A tyrosine in a loop of the target, a cupin domain-containing protein from Prolixibacteraceae, lay at the centre of the site, with other aromatic side chains around it. A 63-residue minibinder met this surface with its second and third helices and its C-terminal tail. All structures and effects described here were computed, by predicting each complex and assessing its interface, and none was measured.

Target sequence: MNLRKILTVIIVFGMIQSYAQKNMEAEVKTLQLEENGNFPNNSGLPVLLYKDVFRFEGKDPASNIERVFDENNWGGSWRNGIYNFQHYHSTAHEALGVYGGWAEVQLGGSGSEIVRIEKGDLVVLPVGTAHKRIDSGDGFAVVGAYPDGQQWDMNYGKAEEVQPAKENISKVKLPENDPVFGRDGKMFEFWK

Starting binder sequence: DKIKEAFEKLVKAAKNAKSNGEAMKVIESLWELYGEAWDNGDEENRAAVKAKMLELFKKYGHR

Each design was compared with the parent sequence, meaning the best one up to that point. The first combined E28D and M53R and came out far behind in the prediction. The binder's E28, on helix 2, had hydrogen-bonded to the target's N84, including its backbone, rested against F85 and formed a salt bridge with R133. M53, on helix 3, had touched the target's Y156. The variant could not be placed reliably, and neither change could be blamed alone.

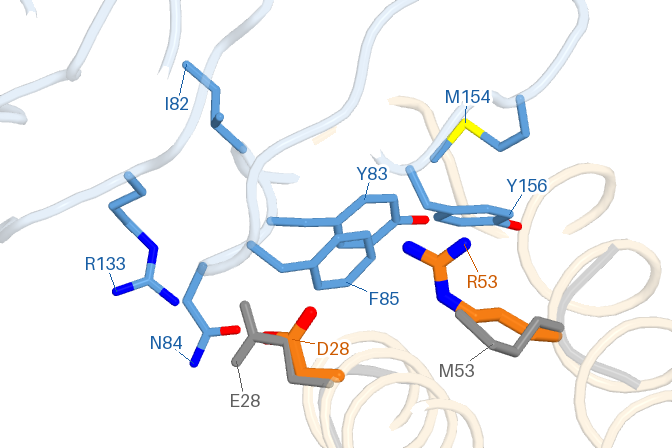
E28D and M53R overlaid on the parent pose near target N84, R133 and Y156, with old side chains gray, new ones orange and target residues blue. These views use one predicted model apiece and draw its polar contacts as dashes; the description keeps to bonds found in a majority of the models.

E28S with F57Y also scored far below the parent sequence. Serine removed the charge that had paired with the target's R133, while tyrosine added a hydroxyl to a helix 3 ring lying among target Y83, F85, W152, M154 and Y156. Either might have been harmful, but no dependable arrangement of the complex emerged.

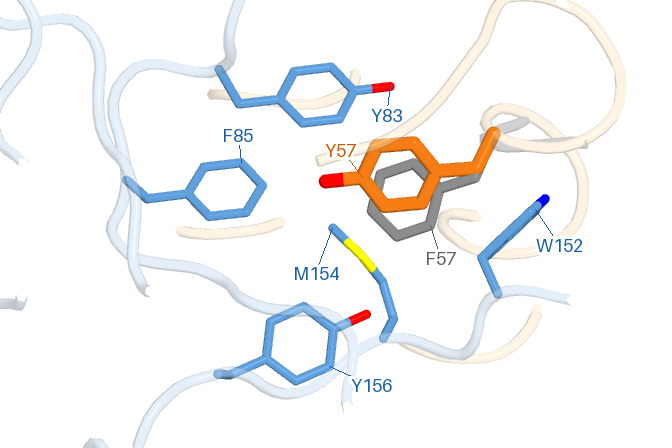
F57Y overlaid on the parent pose among target Y83, F85, W152, M154 and Y156.

With H62P, in the tail, the modelled interface improved greatly. Histidine had leaned on the target's Y146 and W152 and hydrogen-bonded to the latter. Proline gave up that bond but also reached W78, H89 and M154, and its backbone bonded to H87. Next door, the binder's R63 gained a bond to the backbone of target G81. The compact, rigid ring probably settled the tail into this aromatic recess, and the change was carried forward.

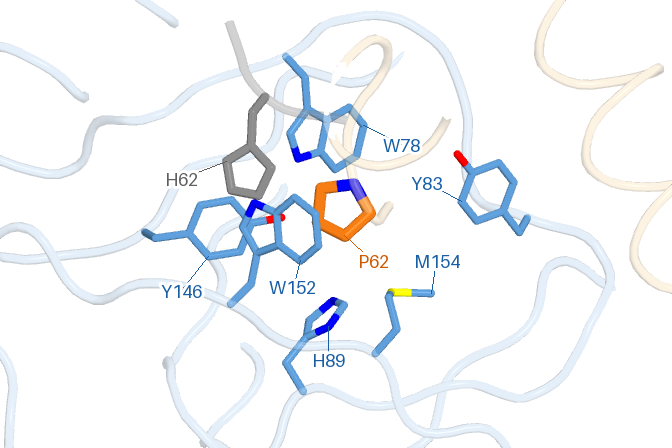
H62P with target W78, H89, Y146, W152 and M154, the old binder overlaid on the new pose.

R63Q, at the end of the tail, outperformed the new parent sequence in silico and was kept. Arginine had lain against the target's W78, N80 and Y83, bonding to the backbone of R79 and G81. Glutamine added contact with G81 and I82 and bonded instead to the backbone of I82 and Y83, while its own backbone still held target H87 and H131. A shorter, neutral side chain seemed to fit this loop better.

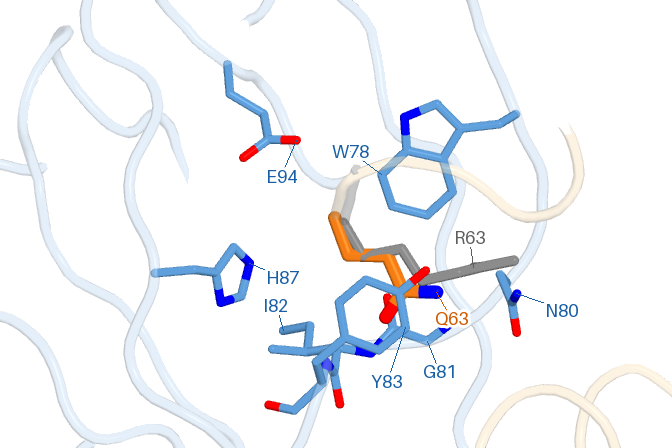
R63Q beside target W78, N80, G81, I82, Y83 and H87.

For E28Y, the predicted effect was strongly negative, and the binder's position became uncertain. A bulky, uncharged ring presumably could not reproduce glutamate's hydrogen bonds to the target's N84 or its salt bridge with R133.

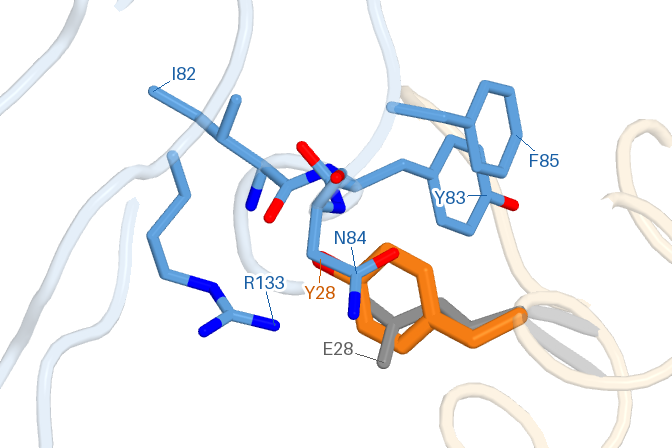
E28Y overlaid on the parent pose near target N84, F85 and R133.

W31Y and G35E, made together on helix 2, came out ahead in the prediction, and both entered the parent sequence. Tyrosine lay against the target's F85 and Y156, as tryptophan had. Glutamate formed a salt bridge with target K158 where glycine had made no lasting contact. The smaller ring, the charge pair or the replacement of a flexible glycine within a helix could each have contributed.

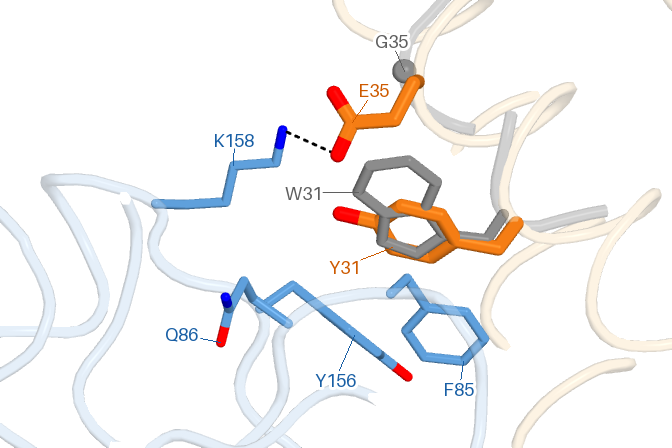
W31Y and G35E facing target F85, Y156 and K158.

M53S scored about level with the parent sequence and was not retained. In this background both methionine and serine only grazed the target's Y156, so there was apparently little to lose, although the binder's L54 slipped away from target M154.

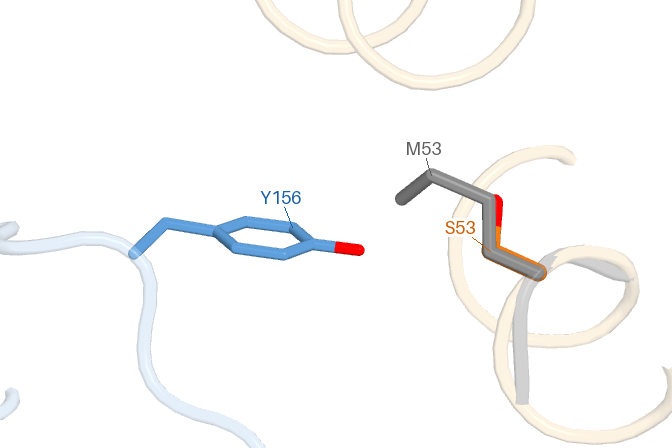
M53S near target Y156.

A design pairing I27W with E28Q underperformed severely in silico and had no trustworthy placement on the target. The binder's I27, on helix 2, had rested on target Y83, and tryptophan demanded much more room there. Glutamine kept glutamate's length but lacked its charge for target R133. This design could not separate the two effects.

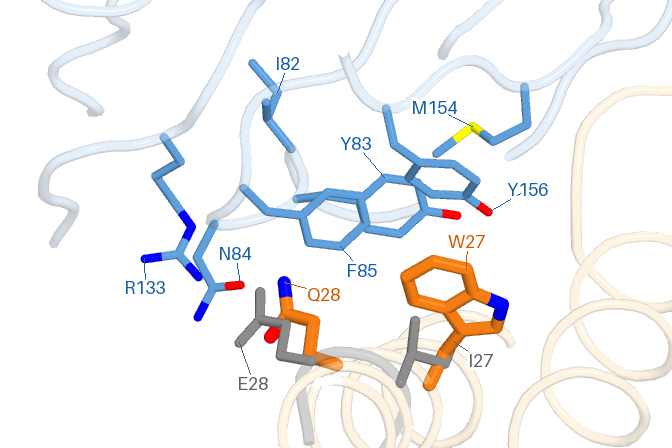
I27W and E28Q near target Y83, N84, F85 and R133.

The predicted effect of M24H, early in helix 2, was roughly neutral. Methionine had covered the target's N80, G81 and Y83, whereas histidine hydrogen-bonded to N80 and touched G81, I82 and Y83. Losses elsewhere, including the contact of binder E28 with target F85, may have offset the new bond. Methionine stayed.

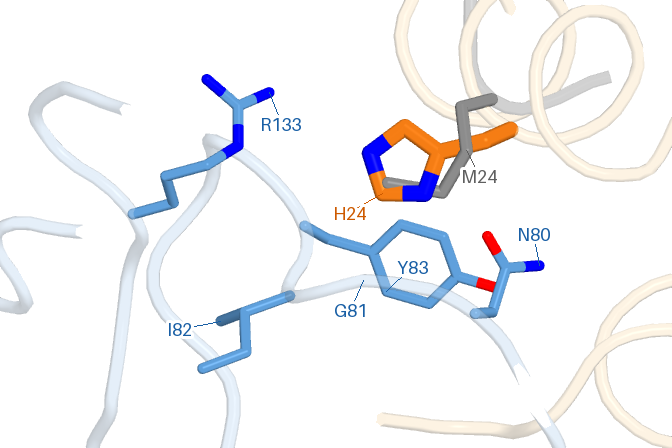
M24H against target N80, G81, I82 and Y83.

N20P left the modelled interface about as good as before and was not adopted. Asparagine had bonded to the backbone of the target's R79 and touched N80, and proline merely brushed both. These contacts at the start of helix 2 therefore appeared dispensable.

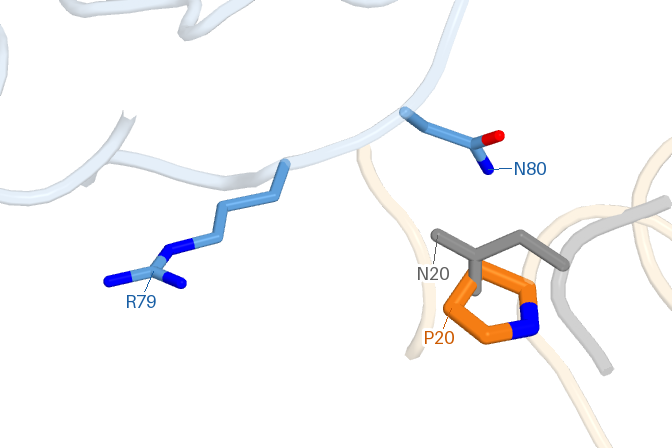
N20P beside target R79 and N80.

W38D with N40A, at the other end of that helix, came out about even, so the parent sequence stood. Tryptophan's packing against the target's K158 and E160 gave way to a salt bridge from aspartate to K158, and the binder's R46 paired with target E160. Position 40 made no persistent contact in either form. Charge pairing seemed an adequate substitute for bulk at this polar edge.

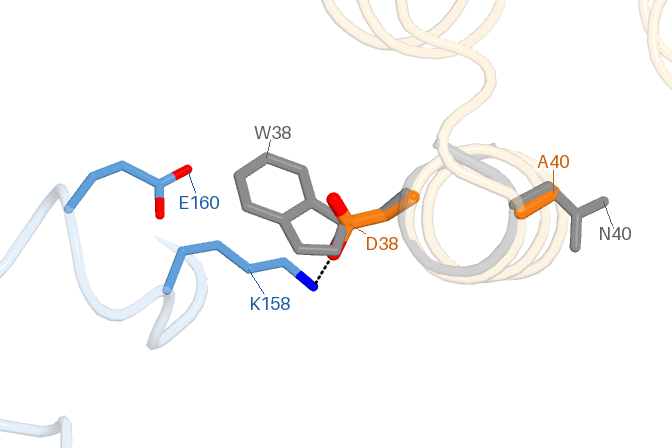
W38D and N40A with target K158 and E160.

F57V scored neither clearly above nor below the parent sequence, which kept its phenylalanine. Valine still reached the target's Y83, W152 and M154 but lost F85 and Y156. The binder's I27 and M53, respectively, took up those two rings, which may explain why a smaller hydrophobic residue sufficed.

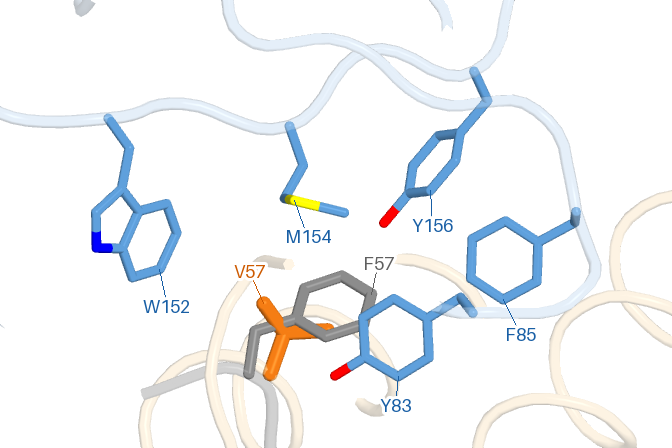
F57V among target Y83, F85, W152, M154 and Y156.

Q63M made little difference to the prediction and was set aside. Methionine touched the same target residues as glutamine, W78 and N80 through Y83, and kept the backbone bonds to H87 and H131, but made no hydrogen bonds to I82 or Y83. Glutamine's earlier advantage over arginine thus probably owed more to fit or neutrality than to those side-chain bonds.

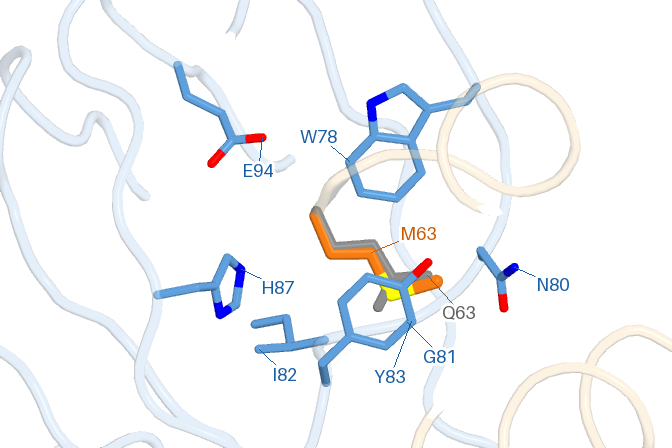
Q63M beside target W78, N80, G81, I82 and Y83.

When K58W and G61L were combined, the modelled interface deteriorated sharply. Position 58, on helix 3, still touched the target's W152. Leucine, in the tail, kept glycine's backbone bond to target Y83 and added contact with W78. Elsewhere some contacts appeared, but the binder's L54, F57 and Y60 lost theirs with target M154, F85 and N80, respectively. Added bulk may have shifted helix 3, or the turn into the tail may have needed glycine's flexibility.

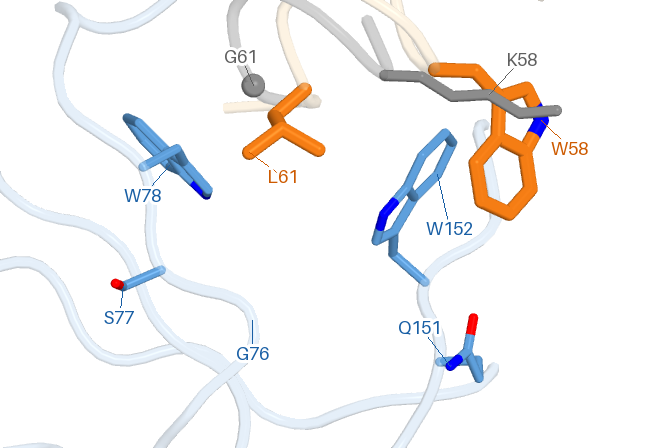
K58W and G61L near target S77, W78, Q151 and W152.

I27W on its own fell far behind in the prediction. Tryptophan kept the contact with target Y83 and added F85, while the binder's E28 lost its own contact with F85. The contacts did not readily explain so large a drop, though crowding beside E28 was one possibility.

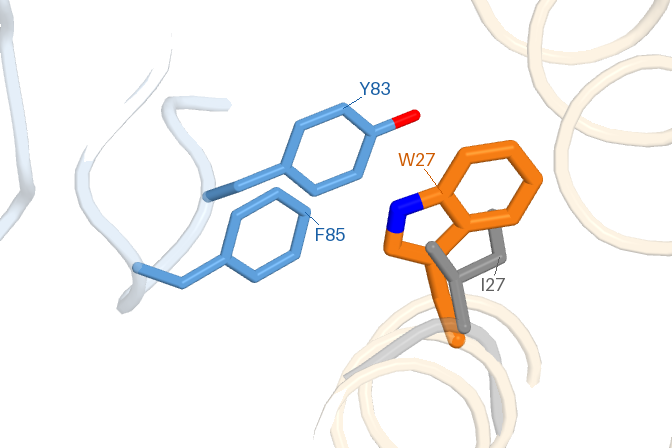
I27W against target Y83 and F85.

E35A performed much like the parent sequence in silico, and glutamate was left in place. Alanine lost the salt bridge with the target's K158 and formed nothing in return. That bridge was therefore unlikely to explain the earlier gain from W31Y and G35E, leaving the tyrosine or the removal of glycine as likelier causes.

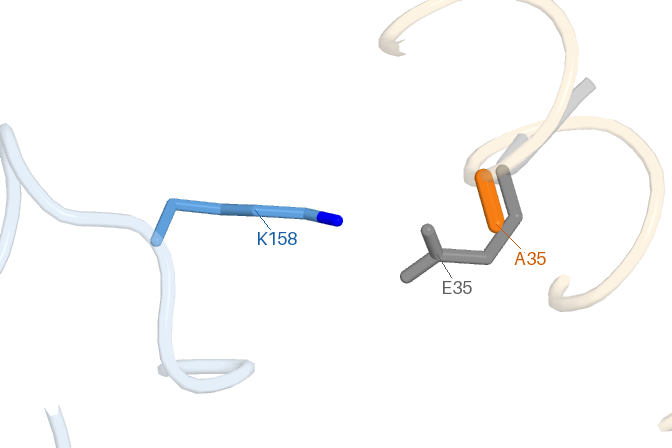
E35A near target K158.

Y31L together with K58V scored far below the parent sequence, and the complex could not be modelled with confidence. The binder's Y31 had met target F85 and Y156, and its K58 had lain along target W152. Loss of the aromatic ring, or a short, branched valine in helix 3, could have been responsible, but neither was tested alone.

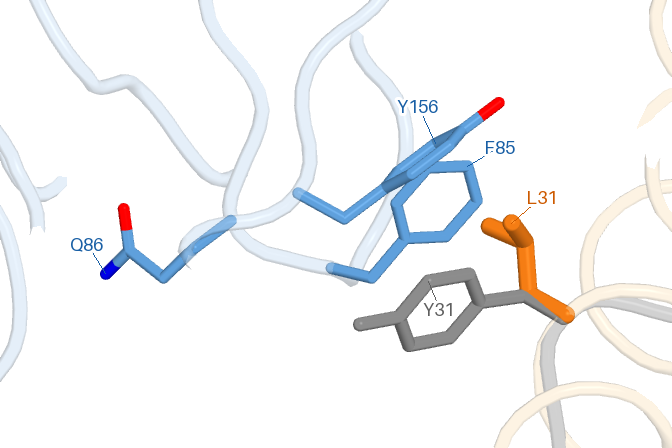
Y31L overlaid on the parent pose near target F85 and Y156.

With M24K the prediction was essentially unchanged, and the change was not kept. Lysine held on to the target's Y83, lost N80 and G81, and brought its positive charge close to R133, while the binder's E28 lost a hydrogen bond to target N84. The contacts did not show why this was tolerated.

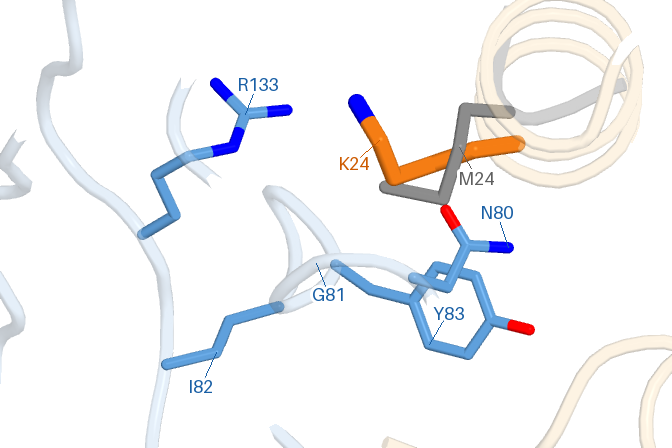
M24K near target N80, G81, Y83 and R133.

The best design overall carried W31Y, G35E, H62P and R63Q. It came out far ahead of the starting binder in the prediction, with a confidently modelled interface.

Final binder sequence: DKIKEAFEKLVKAAKNAKSNGEAMKVIESLYELYEEAWDNGDEENRAAVKAKMLELFKKYGPQ

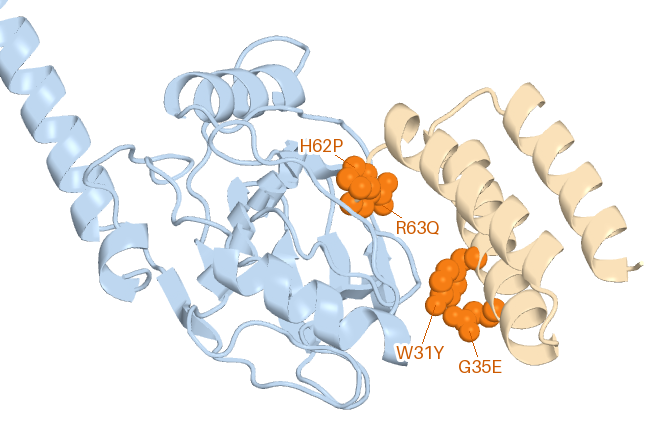
The whole final complex, with the target pale blue, the binder pale orange and the side chains that differ from the start shown as orange spheres.

The predictions favored a binder whose tail fitted closely among the target's W78, Y83, H89, Y146 and W152. That meant proline at position 62 and a neutral, unbranched side chain such as glutamine or methionine at 63, with the backbone bonding to target H87 and H131. On helix 2 they favored a modest aliphatic residue at 27 against target Y83, glutamate at 28 facing N84 and R133, and an aromatic ring at 31 against F85 and Y156, best seen as tyrosine accompanied by glutamate or alanine at 35. Binder position 57 accepted either phenylalanine or valine in the hydrophobic centre, and positions 20, 24, 38, 40 and 53 tolerated the replacements that were tried, apart from an unresolved M53R. The predictions argued most directly against large aromatic residues at 27 or 28. Every design that replaced E28 fared much worse, as did the pairs K58W with G61L and Y31L with K58V, so glutamate at 28, lysine at 58 and glycine at 61 remained the safer choices.